# Worked Example: A Nanobody Against Elongation Factor Tu

The target is elongation factor Tu from Oceanospirillales, possibly one domain of it, and the binder is a nanobody.

Target sequence: MKHPSGYTIEDVIETGKQRRAQFDFDKFQPDFMGLVFLNADRGWPITSGVRPAHQVTSDILTSGEQMFFENDILMPGESARAYIKLLAPEYYPKSLSVGKEINMNSGGRVIGKVTILELYNEILLVGS

Starting nanobody, with both chains numbered sequentially as shown: EVQLVESGGGLVQAGGSLRLSCVASGITFPLDWMAWYRQPPGNERDWVATIRGSSTKYADSVKGRFTVSRDNAKNTLYLQMNSLEPEDTATYYCWDFYYDIWGQGTLVTVSS

Modelled complex:
């Protein structure tokens, strides 16, 4: 599988390895851990550092960085856990719960989904 | 919303130079892995150059003439194009790997 940027899948794997080796949970301060599923029809894998838009509510579509900690890449049709940090969570408080499934988007289309497994940022928690 | 906007295209004589800019807005994570593509009239979009971290790569047709660079303080990707040829005529697009988004393009016309 050739990446459209002139790089190979091996380059994507190497990027993922570097980001996992440099990952620091306390510095990153994720908002939640999610199970990320990449649609099978996505033509290219993703890796740590990707920033798809997350459909947090029906009205809020916001960028979030995904950091995979069990794998170097996520292939189309597969799932893996990631720590996720959203852009500006203070603007959509009380919007997430463990078990909620949200779409992730890129280039104006849905490319997969994220299921909330553990929620760390209390501002985002629905009802308490 | 994250957006990329190219500028700097125009009409230039063969042998001339242009500098294209691609400005990112709506981002919170630093730009890193980005590329330039071009689409000649009536043709498919072709890869031109990539920057990833401090590493750069170029298509054979532009090596030695084009230079890609990035200024993260300005959230901007650049393409310096020197020794332009009529075959460089195309709409030039920038692309970000991590956001997986494209700009709208800027037209470069190189006249003989």
């Amino acid at each position: 599988m050739k990446h459209p940027s002139g790089y190979t899948i091996e380059d994507v794997i190497e990027t993922g390895k570097q980001r996992r080796a440099q990952f620091d949970f306390d510095k990153f301060q994720p908002d939640f851990m999610g199970l990320v599923f990449l649609n099978a029809d996505r033509g290219w894998p993703i890796t740590s550092g990707v920033r798809p838009a997350h459909q947090v509510t029906s009205d809020i579509l916001t960028s979030g960085e995904q950091m995979f900690f069990e794998n170097d890449i996520l292939m189309p049709g597969e799932s893996a856990r990631a720590y996720i940090k959203l852009l500006a969570p203070e603007y959509y408080p009380k919007s997430l719960s463990v078990g909620k499934e949200i779409n992730m988007n890129s280039g104006g289309r849905v490319i997969g989904k994220v299921t909330i497994l553990e929620l760390y940022n209390e501002i985002l928690l629905v009802g308490s | 919303e994250v957006q990329l906007v190219e500028s700097g295209g125009g009409l230039v004589q063969a042998g001339g130079s242009l500098r294209l800019s691609c400005v990112a807005s709506g981002i919170t994570f630093p730009l890193d892995w980005m590329a330039w593509y071009r689409q000649p009239p009536g043709n498919e979009r072709d890869w031109v150059a990539t920057i990833r971290g401090s590493s750069t790569k170029y298509a054979d047709s532009v090596k030695g003439r084009f230079t890609v660079s990035r200024d993260n303080a300005k959230n901007t990707l650049y393409l310096q194009m020197n020794s332009l040829e009529p075959e460089d005529t195309a709409t030039y697009y920038c692309w970000d790997f991590y956001y997986d988004i494209w700009g709208q393009g800027t037209l470069v016309t190189v006249s003989s």

Every structure and every effect below is computed, resting on how a structure prediction model scores the interface, and nothing here has been measured.

## 1. Tyr98Phe

The first variant changes the middle of CDR3, and it comes out ahead of the starting design in the prediction. The starting complex has no settled predicted pose, so Tyr98 offers no reliable contacts for comparison. In the variant, Phe98 lies against the target's Thr15, Arg19, Gly49, Val50 and Arg51, while its backbone hydrogen-bonds with the backbone of Arg51. Phe is Tyr without the hydroxyl, and the less polar ring is probably easier to bury here. Phe98 joins the baseline.

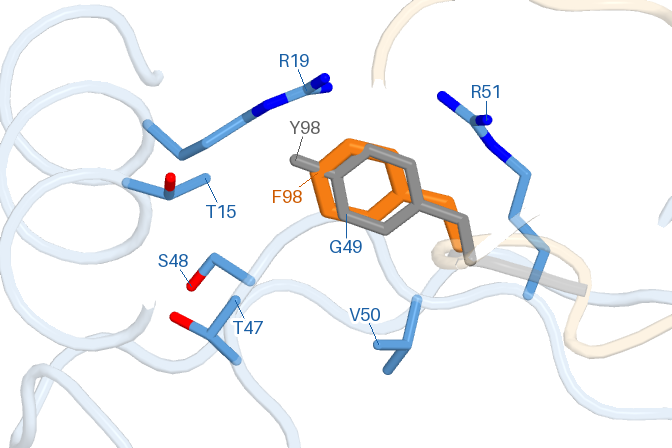
Tyr98Phe in close-up, with the old side chain gray, the new one orange and target residues, including Thr15, Arg19 and Arg51, blue. Throughout, dashed lines are the polar contacts of just the one model drawn; the description keeps to bonds found in a majority of the models.

## 2. Asp100His

This replacement is at the end of CDR3. In the prediction the variant falls far behind the baseline. Asp100 forms a salt bridge with the target's Arg42, hydrogen-bonds to Ser106 through both its backbone and its side chain, and rests against Ser106. With His100, the model no longer settles on a pose. His lacks the negative charge that pairs with Arg42, which is a likely reason for the loss. Asp100 stays.

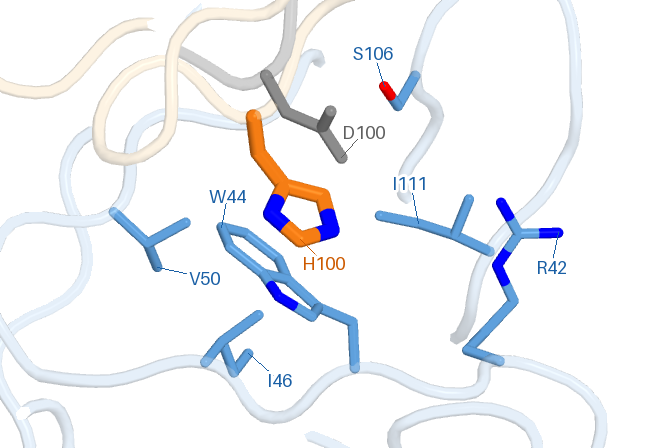
Asp100His in close-up, with target residues including Arg42 and Ser106.

## 3. Tyr99His

Here the replacement falls between Phe98 and Asp100, and the variant comes out far behind in the prediction. Tyr99 packs against the target's Arg51 in the baseline. His99 leaves the complex without a dependable pose, so no replacement contact can be read. His is aromatic too, but smaller and more polar, and may be a poorer packing partner. The baseline keeps Tyr99.

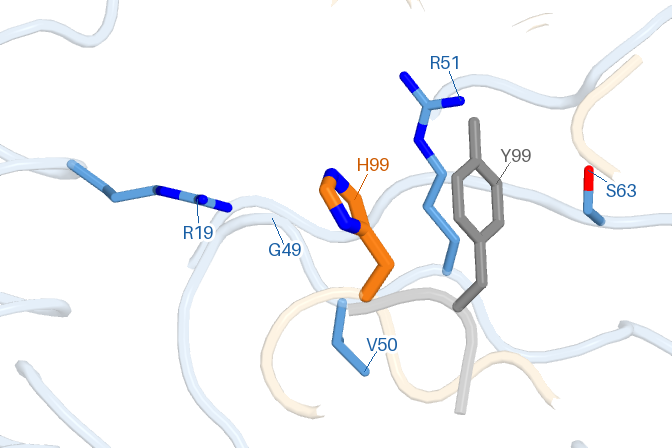
Tyr99His in close-up, with target residues including Arg51, Val50 and Ser63.

## 4. Thr50Ser

Position 50 is in CDR2. Baseline and variant come out about level in the prediction. The side chain of Thr50 hydrogen-bonds to the backbone of the target's Ser5 and touches Ser5 and Tyr7; Ser50 keeps only the contact with Tyr7. Elsewhere, the binder's Trp33 loses its hydrogen bond to Ser5. Ser is a close relative of Thr, small and hydroxyl-bearing, which may be why so little changes overall. Thr50 remains in the baseline.

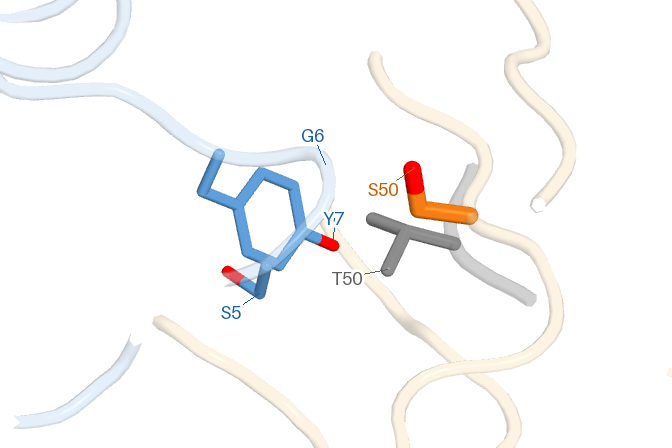
Thr50Ser in close-up, with the target's Ser5, Gly6 and Tyr7.

## 5. Thr56Ile

Near the end of CDR2, a polar residue gives way to a greasy one, with no clear change in the prediction. Thr56 only grazes the target's Tyr7, and Ile56 makes no lasting contact at all. Around it, Trp33 picks up packing on Asp11 and loses its hydrogen bond to Ser5, Trp95 and Phe97 move onto Tyr7, and Thr50 loses its packing on Ser5 and Tyr7. A side chain with so little contact probably has little direct influence. Thr56 is retained.

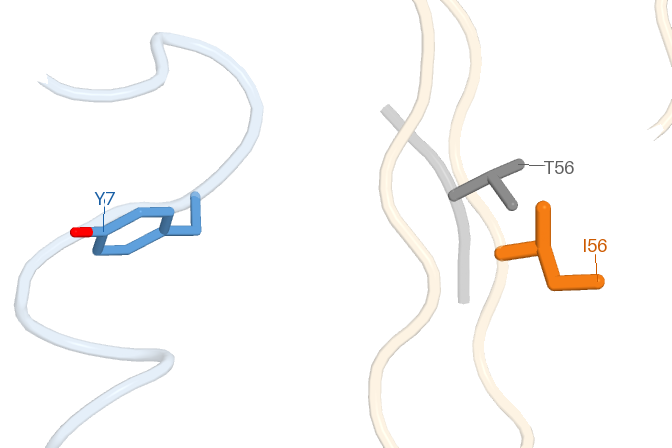
Thr56Ile in close-up, beside the target's Tyr7.

## 6. Phe98Val

This variant returns to position 98, now Phe in the baseline, and comes out far behind in the prediction. Phe98 covers Thr15, Arg19, Gly49, Val50 and Arg51 on the target, with a backbone-to-backbone hydrogen bond to Arg51. Once Val98 is in place, no trustworthy pose emerges. Val is nonpolar as well, so greasiness alone does not seem to be enough; its small side chain, without a ring, probably covers too little of this patch. The baseline holds on to Phe98.

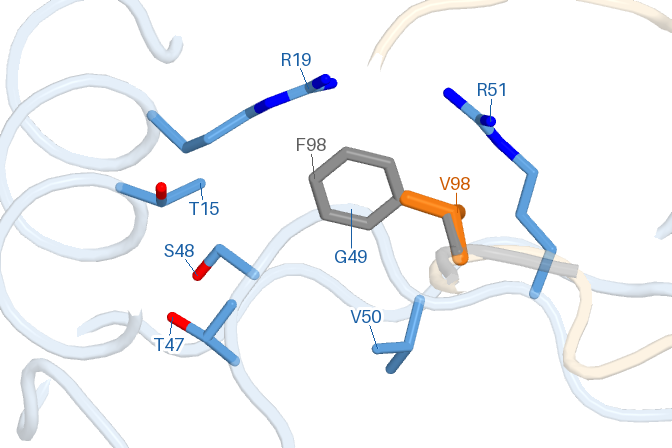
Phe98Val in close-up, with the variant laid onto the earlier design's pose, near target residues including Thr15, Arg19 and Arg51.

## 7. Tyr99Arg

At position 99 a long, positively charged side chain replaces the aromatic one. The variant is behind the baseline in the prediction, plainly though not by the widest margin. The packing of Tyr99 on the target's Arg51 cannot be traced in the variant, whose pose is uncertain. Two positive charges so near each other would tend to repel, a plausible reason for the drop. Tyr99 carries on.

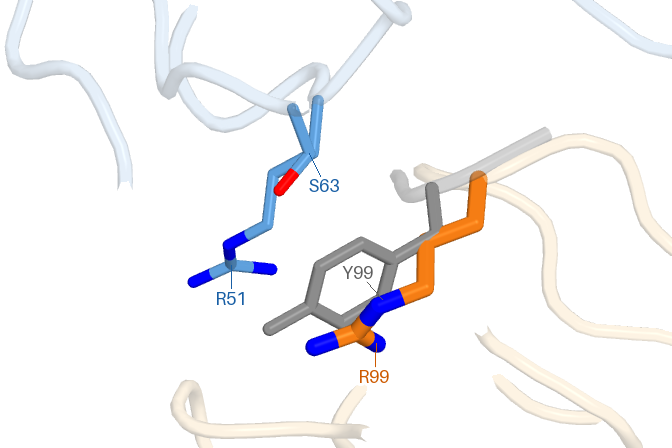
Tyr99Arg in close-up, with the target's Arg51 and Ser63.

## 8. Tyr99Leu

The same position now receives a nonpolar side chain with no ring, and the variant is roughly even with the baseline in the prediction. Leu99 packs on the target's Arg51, just as Tyr99 does. Two outlying contacts disappear: the binder's Thr28 with Leu87, and its Phe29 with Glu65. Leu is uncharged and greasy, so it can probably stand in for the ring against the carbon-rich part of Arg51. With no clear gain, Tyr99 stays in the baseline.

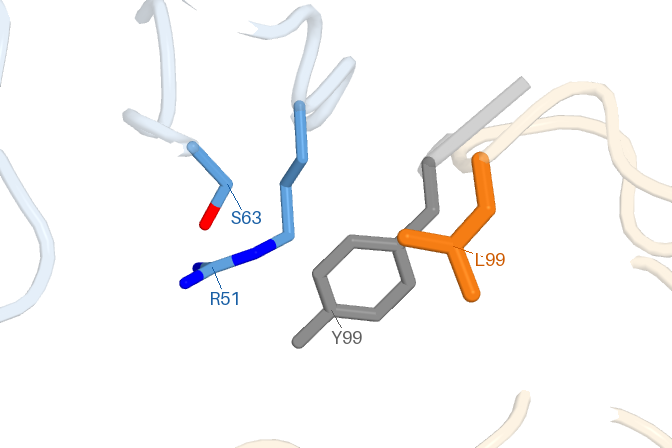
Tyr99Leu in close-up, with the target's Arg51 and Ser63.

## 9. Arg52Ile

In CDR2, a charged residue is exchanged for a nonpolar one, and the variant comes out ahead in the prediction. On paper, Arg52 has much to lose: a salt bridge with the target's Asp11, a side-chain hydrogen bond to that residue's backbone, another hydrogen bond to Thr15, and packing on Tyr7 and Asp11. Ile52 merely brushes Thr15.

The changes elsewhere match those seen with Thr56Ile: Trp33 packs on Asp11, and Trp95 and Phe97 on Tyr7, while Trp33 loses its bond to Ser5 and Thr50 its packing on Ser5 and Tyr7. Since that variant shows no gain, these shifts alone do not account for this one, and the contacts leave the improvement unexplained. Ile52 enters the baseline alongside Phe98.

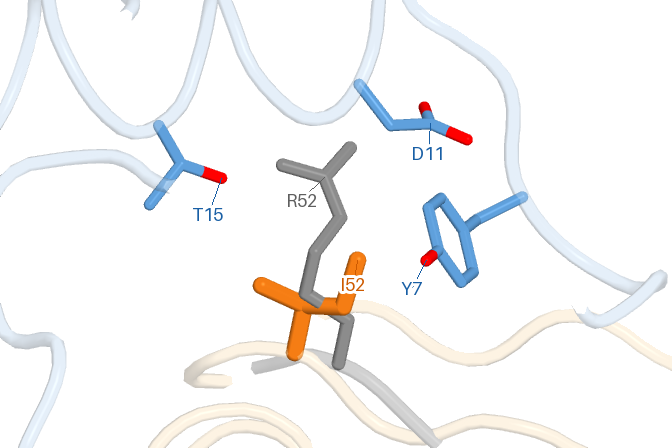
Arg52Ile in close-up, with the target's Tyr7, Asp11 and Thr15.

## 10. Tyr99Asn

Position 99 is tried with a small, polar, uncharged side chain. The prediction places the variant behind the baseline. Tyr99 packs on the target's Arg51, whereas Asn99 hardly meets it, and the binder's Thr28 also loses its contact with Leu87. Asn and Leu are similar in size, yet Leu99 keeps the packing, so the polarity of Asn is the likelier handicap. Tyr99 is kept.

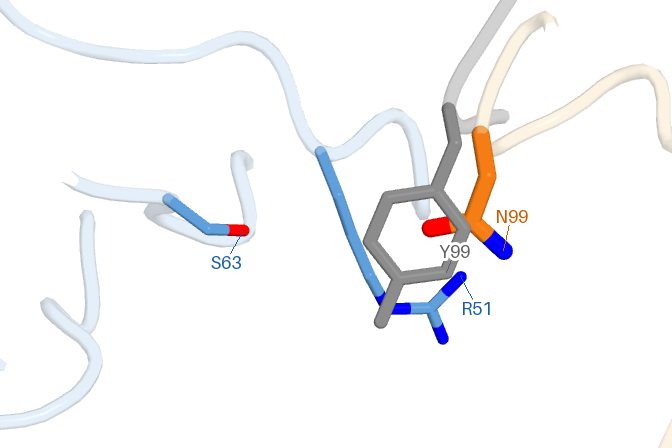
Tyr99Asn in close-up, with the target's Arg51 and Ser63.

## 11. Ile52Leu

This replacement rearranges the same atoms into a differently branched side chain, and the variant comes out behind in the prediction. Ile52 makes only a faint contact with the target's Thr15, while Leu52 packs on Tyr7. By contacts alone, Leu looks no poorer, so they do not explain the result. The difference in shape between the two side chains may matter. Ile52 stays.

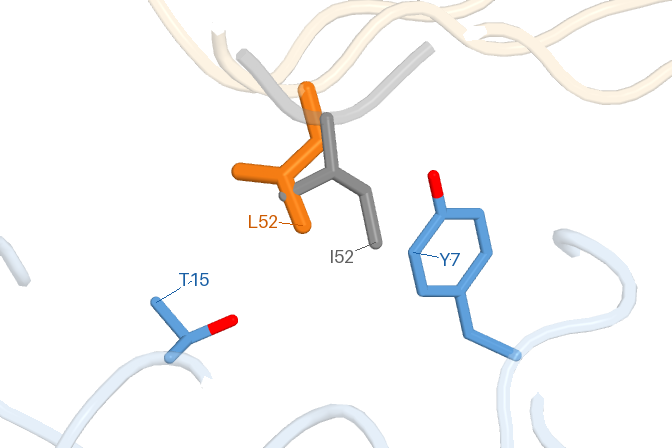
Ile52Leu in close-up, with the target's Tyr7 and Thr15.

## 12. Trp33Phe

In CDR1, a large aromatic side chain is replaced by a smaller one, and the variant comes out far ahead in the prediction. Trp33 packs on the target's Tyr7, Asp11, Val12 and Thr15; Phe33 keeps only Tyr7 and Thr15. Meanwhile, two CDR3 neighbours gain contacts, Phe97 with Val12 and Phe98 with Thr15, though Thr28 loses Leu87 and Phe29 loses Glu65. The smaller ring may leave room for the CDR3 side chains to settle against the helix. Phe33 joins Phe98 and Ile52 in the baseline.

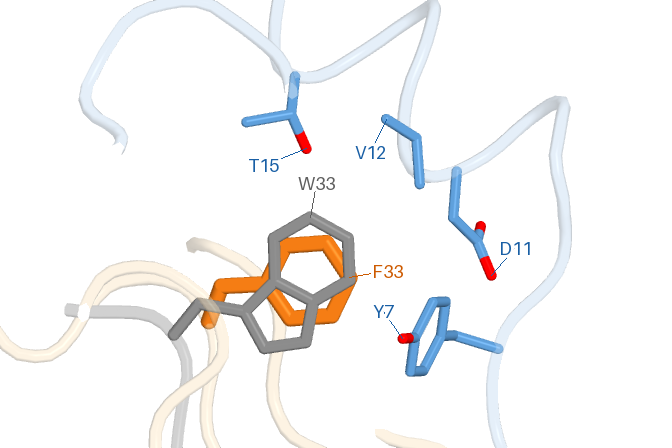
Trp33Phe in close-up, with the target's Tyr7, Asp11, Val12 and Thr15.

## 13. Asp100Glu

Glu carries the same negative charge as Asp on a side chain one carbon longer. Even so, the variant drops far behind the baseline in the prediction. Both residues form a salt bridge with the target's Arg42, and both hydrogen-bond to and pack on Ser106. Phe29 even gains contact with Glu65, and Phe98 with Arg51. The listed contacts therefore do not explain the loss; the extra length may fit poorly. Asp100 is retained.

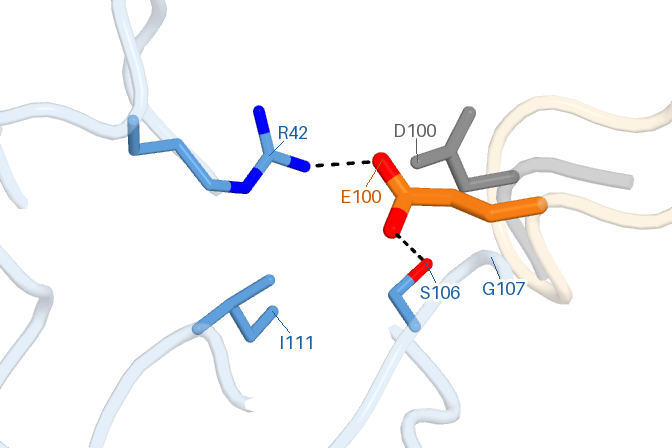
Asp100Glu in close-up, with target residues including Arg42, Ser106 and Gly107.

## 14. Phe97Pro

An aromatic CDR3 residue becomes a compact, rigid one, and the variant lands far behind in the prediction. Phe97 packs on the target's Tyr7 and Val12. With Pro97 the predicted complex loses its definition, and neither contact can be relied on. Pro has no aromatic ring to fill the space, and its rigidity may also disturb the loop. Phe97 stays in the baseline.

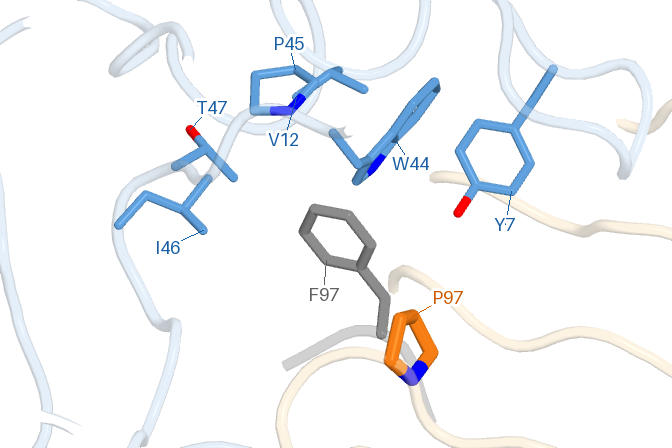
Phe97Pro in close-up, with target residues including Tyr7, Val12 and Trp44.

## 15. Phe97Glu

At the same position, a negatively charged side chain takes the place of the ring. Again the variant is far behind in the prediction. The packing of Phe97 on Tyr7 and Val12 has no dependable counterpart, because the model finds no firm pose with Glu97. Burying a charge beside nonpolar Val12 is likely to be unfavorable. The baseline is unchanged.

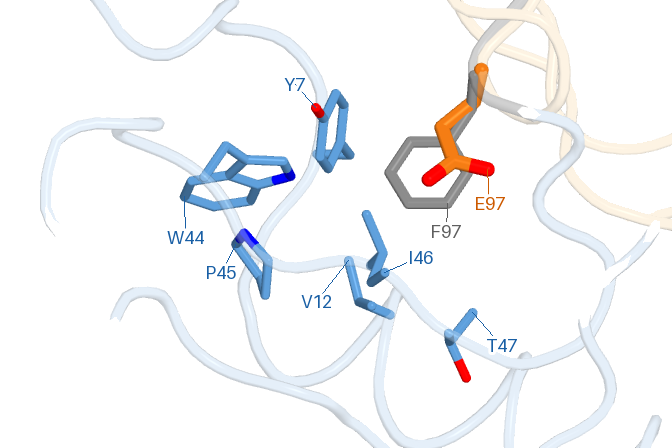
Phe97Glu in close-up, with the variant laid onto the earlier design's pose, near target residues including Tyr7, Val12 and Trp44.

## 16. Thr50Phe

A bulky aromatic residue replaces the small Thr in CDR2, and the variant comes out far behind in the prediction. In the current baseline, the side chain of Thr50 hydrogen-bonds to the backbone of the target's Gly6. Phe50 packs on Gly6 and Tyr7 instead, but it cannot form that hydrogen bond, and its bulk may crowd the site. More packing does not bring a better result here. Thr50 remains.

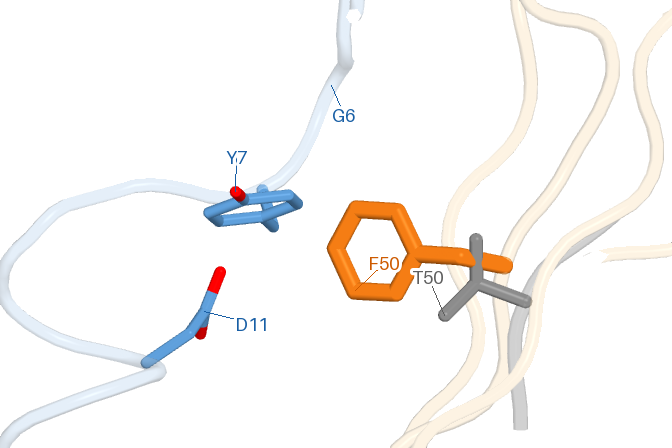
Thr50Phe in close-up, with the target's Gly6, Tyr7 and Asp11.

## The Best Design

The overall best is the variant from trial 12, which combines Tyr98Phe, Arg52Ile and Trp33Phe. It comes out far ahead of the starting design in the prediction, with a confidently predicted interface.

Final nanobody sequence: EVQLVESGGGLVQAGGSLRLSCVASGITFPLDFMAWYRQPPGNERDWVATIIGSSTKYADSVKGRFTVSRDNAKNTLYLQMNSLEPEDTATYYCWDFFYDIWGQGTLVTVSS

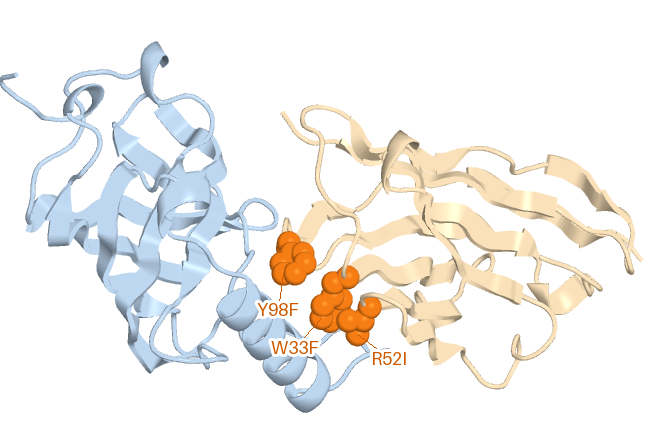
The whole final complex, with the target pale blue, the binder pale orange and the side chains that differ from the start shown as orange spheres.

## What This Target Wants from a Binder

The predictions favor a CDR3 that presents aromatic side chains and ends in a precisely placed negative charge. Position 97 needs Phe against Tyr7 and Val12; Pro and Glu both fail there. Position 98 also favors Phe, with Tyr behind it and Val far behind. Position 99 accepts Tyr or Leu against Arg51, but not His, Arg or Asn, so polar or charged side chains are best avoided. Position 100 calls for Asp facing Arg42 and Ser106. Glu shows that matching the charge and contacts is not sufficient.

In CDR1, Phe33 is favored over the larger Trp. In CDR2, position 50 suits a small hydroxyl-bearing residue, Thr or Ser, rather than bulky Phe, while position 56 appears tolerant of the one change tried. Position 52 favors Ile over both Arg and Leu, for reasons the contacts do not reveal.

The final model also shows salt bridges from the binder's Asp32 to Arg19 and from its Lys57 to Asp11. Neither position is varied, so their importance remains open. The broader lesson is that counting contacts can mislead: the predictions favor side chains that fit together over those that simply touch more.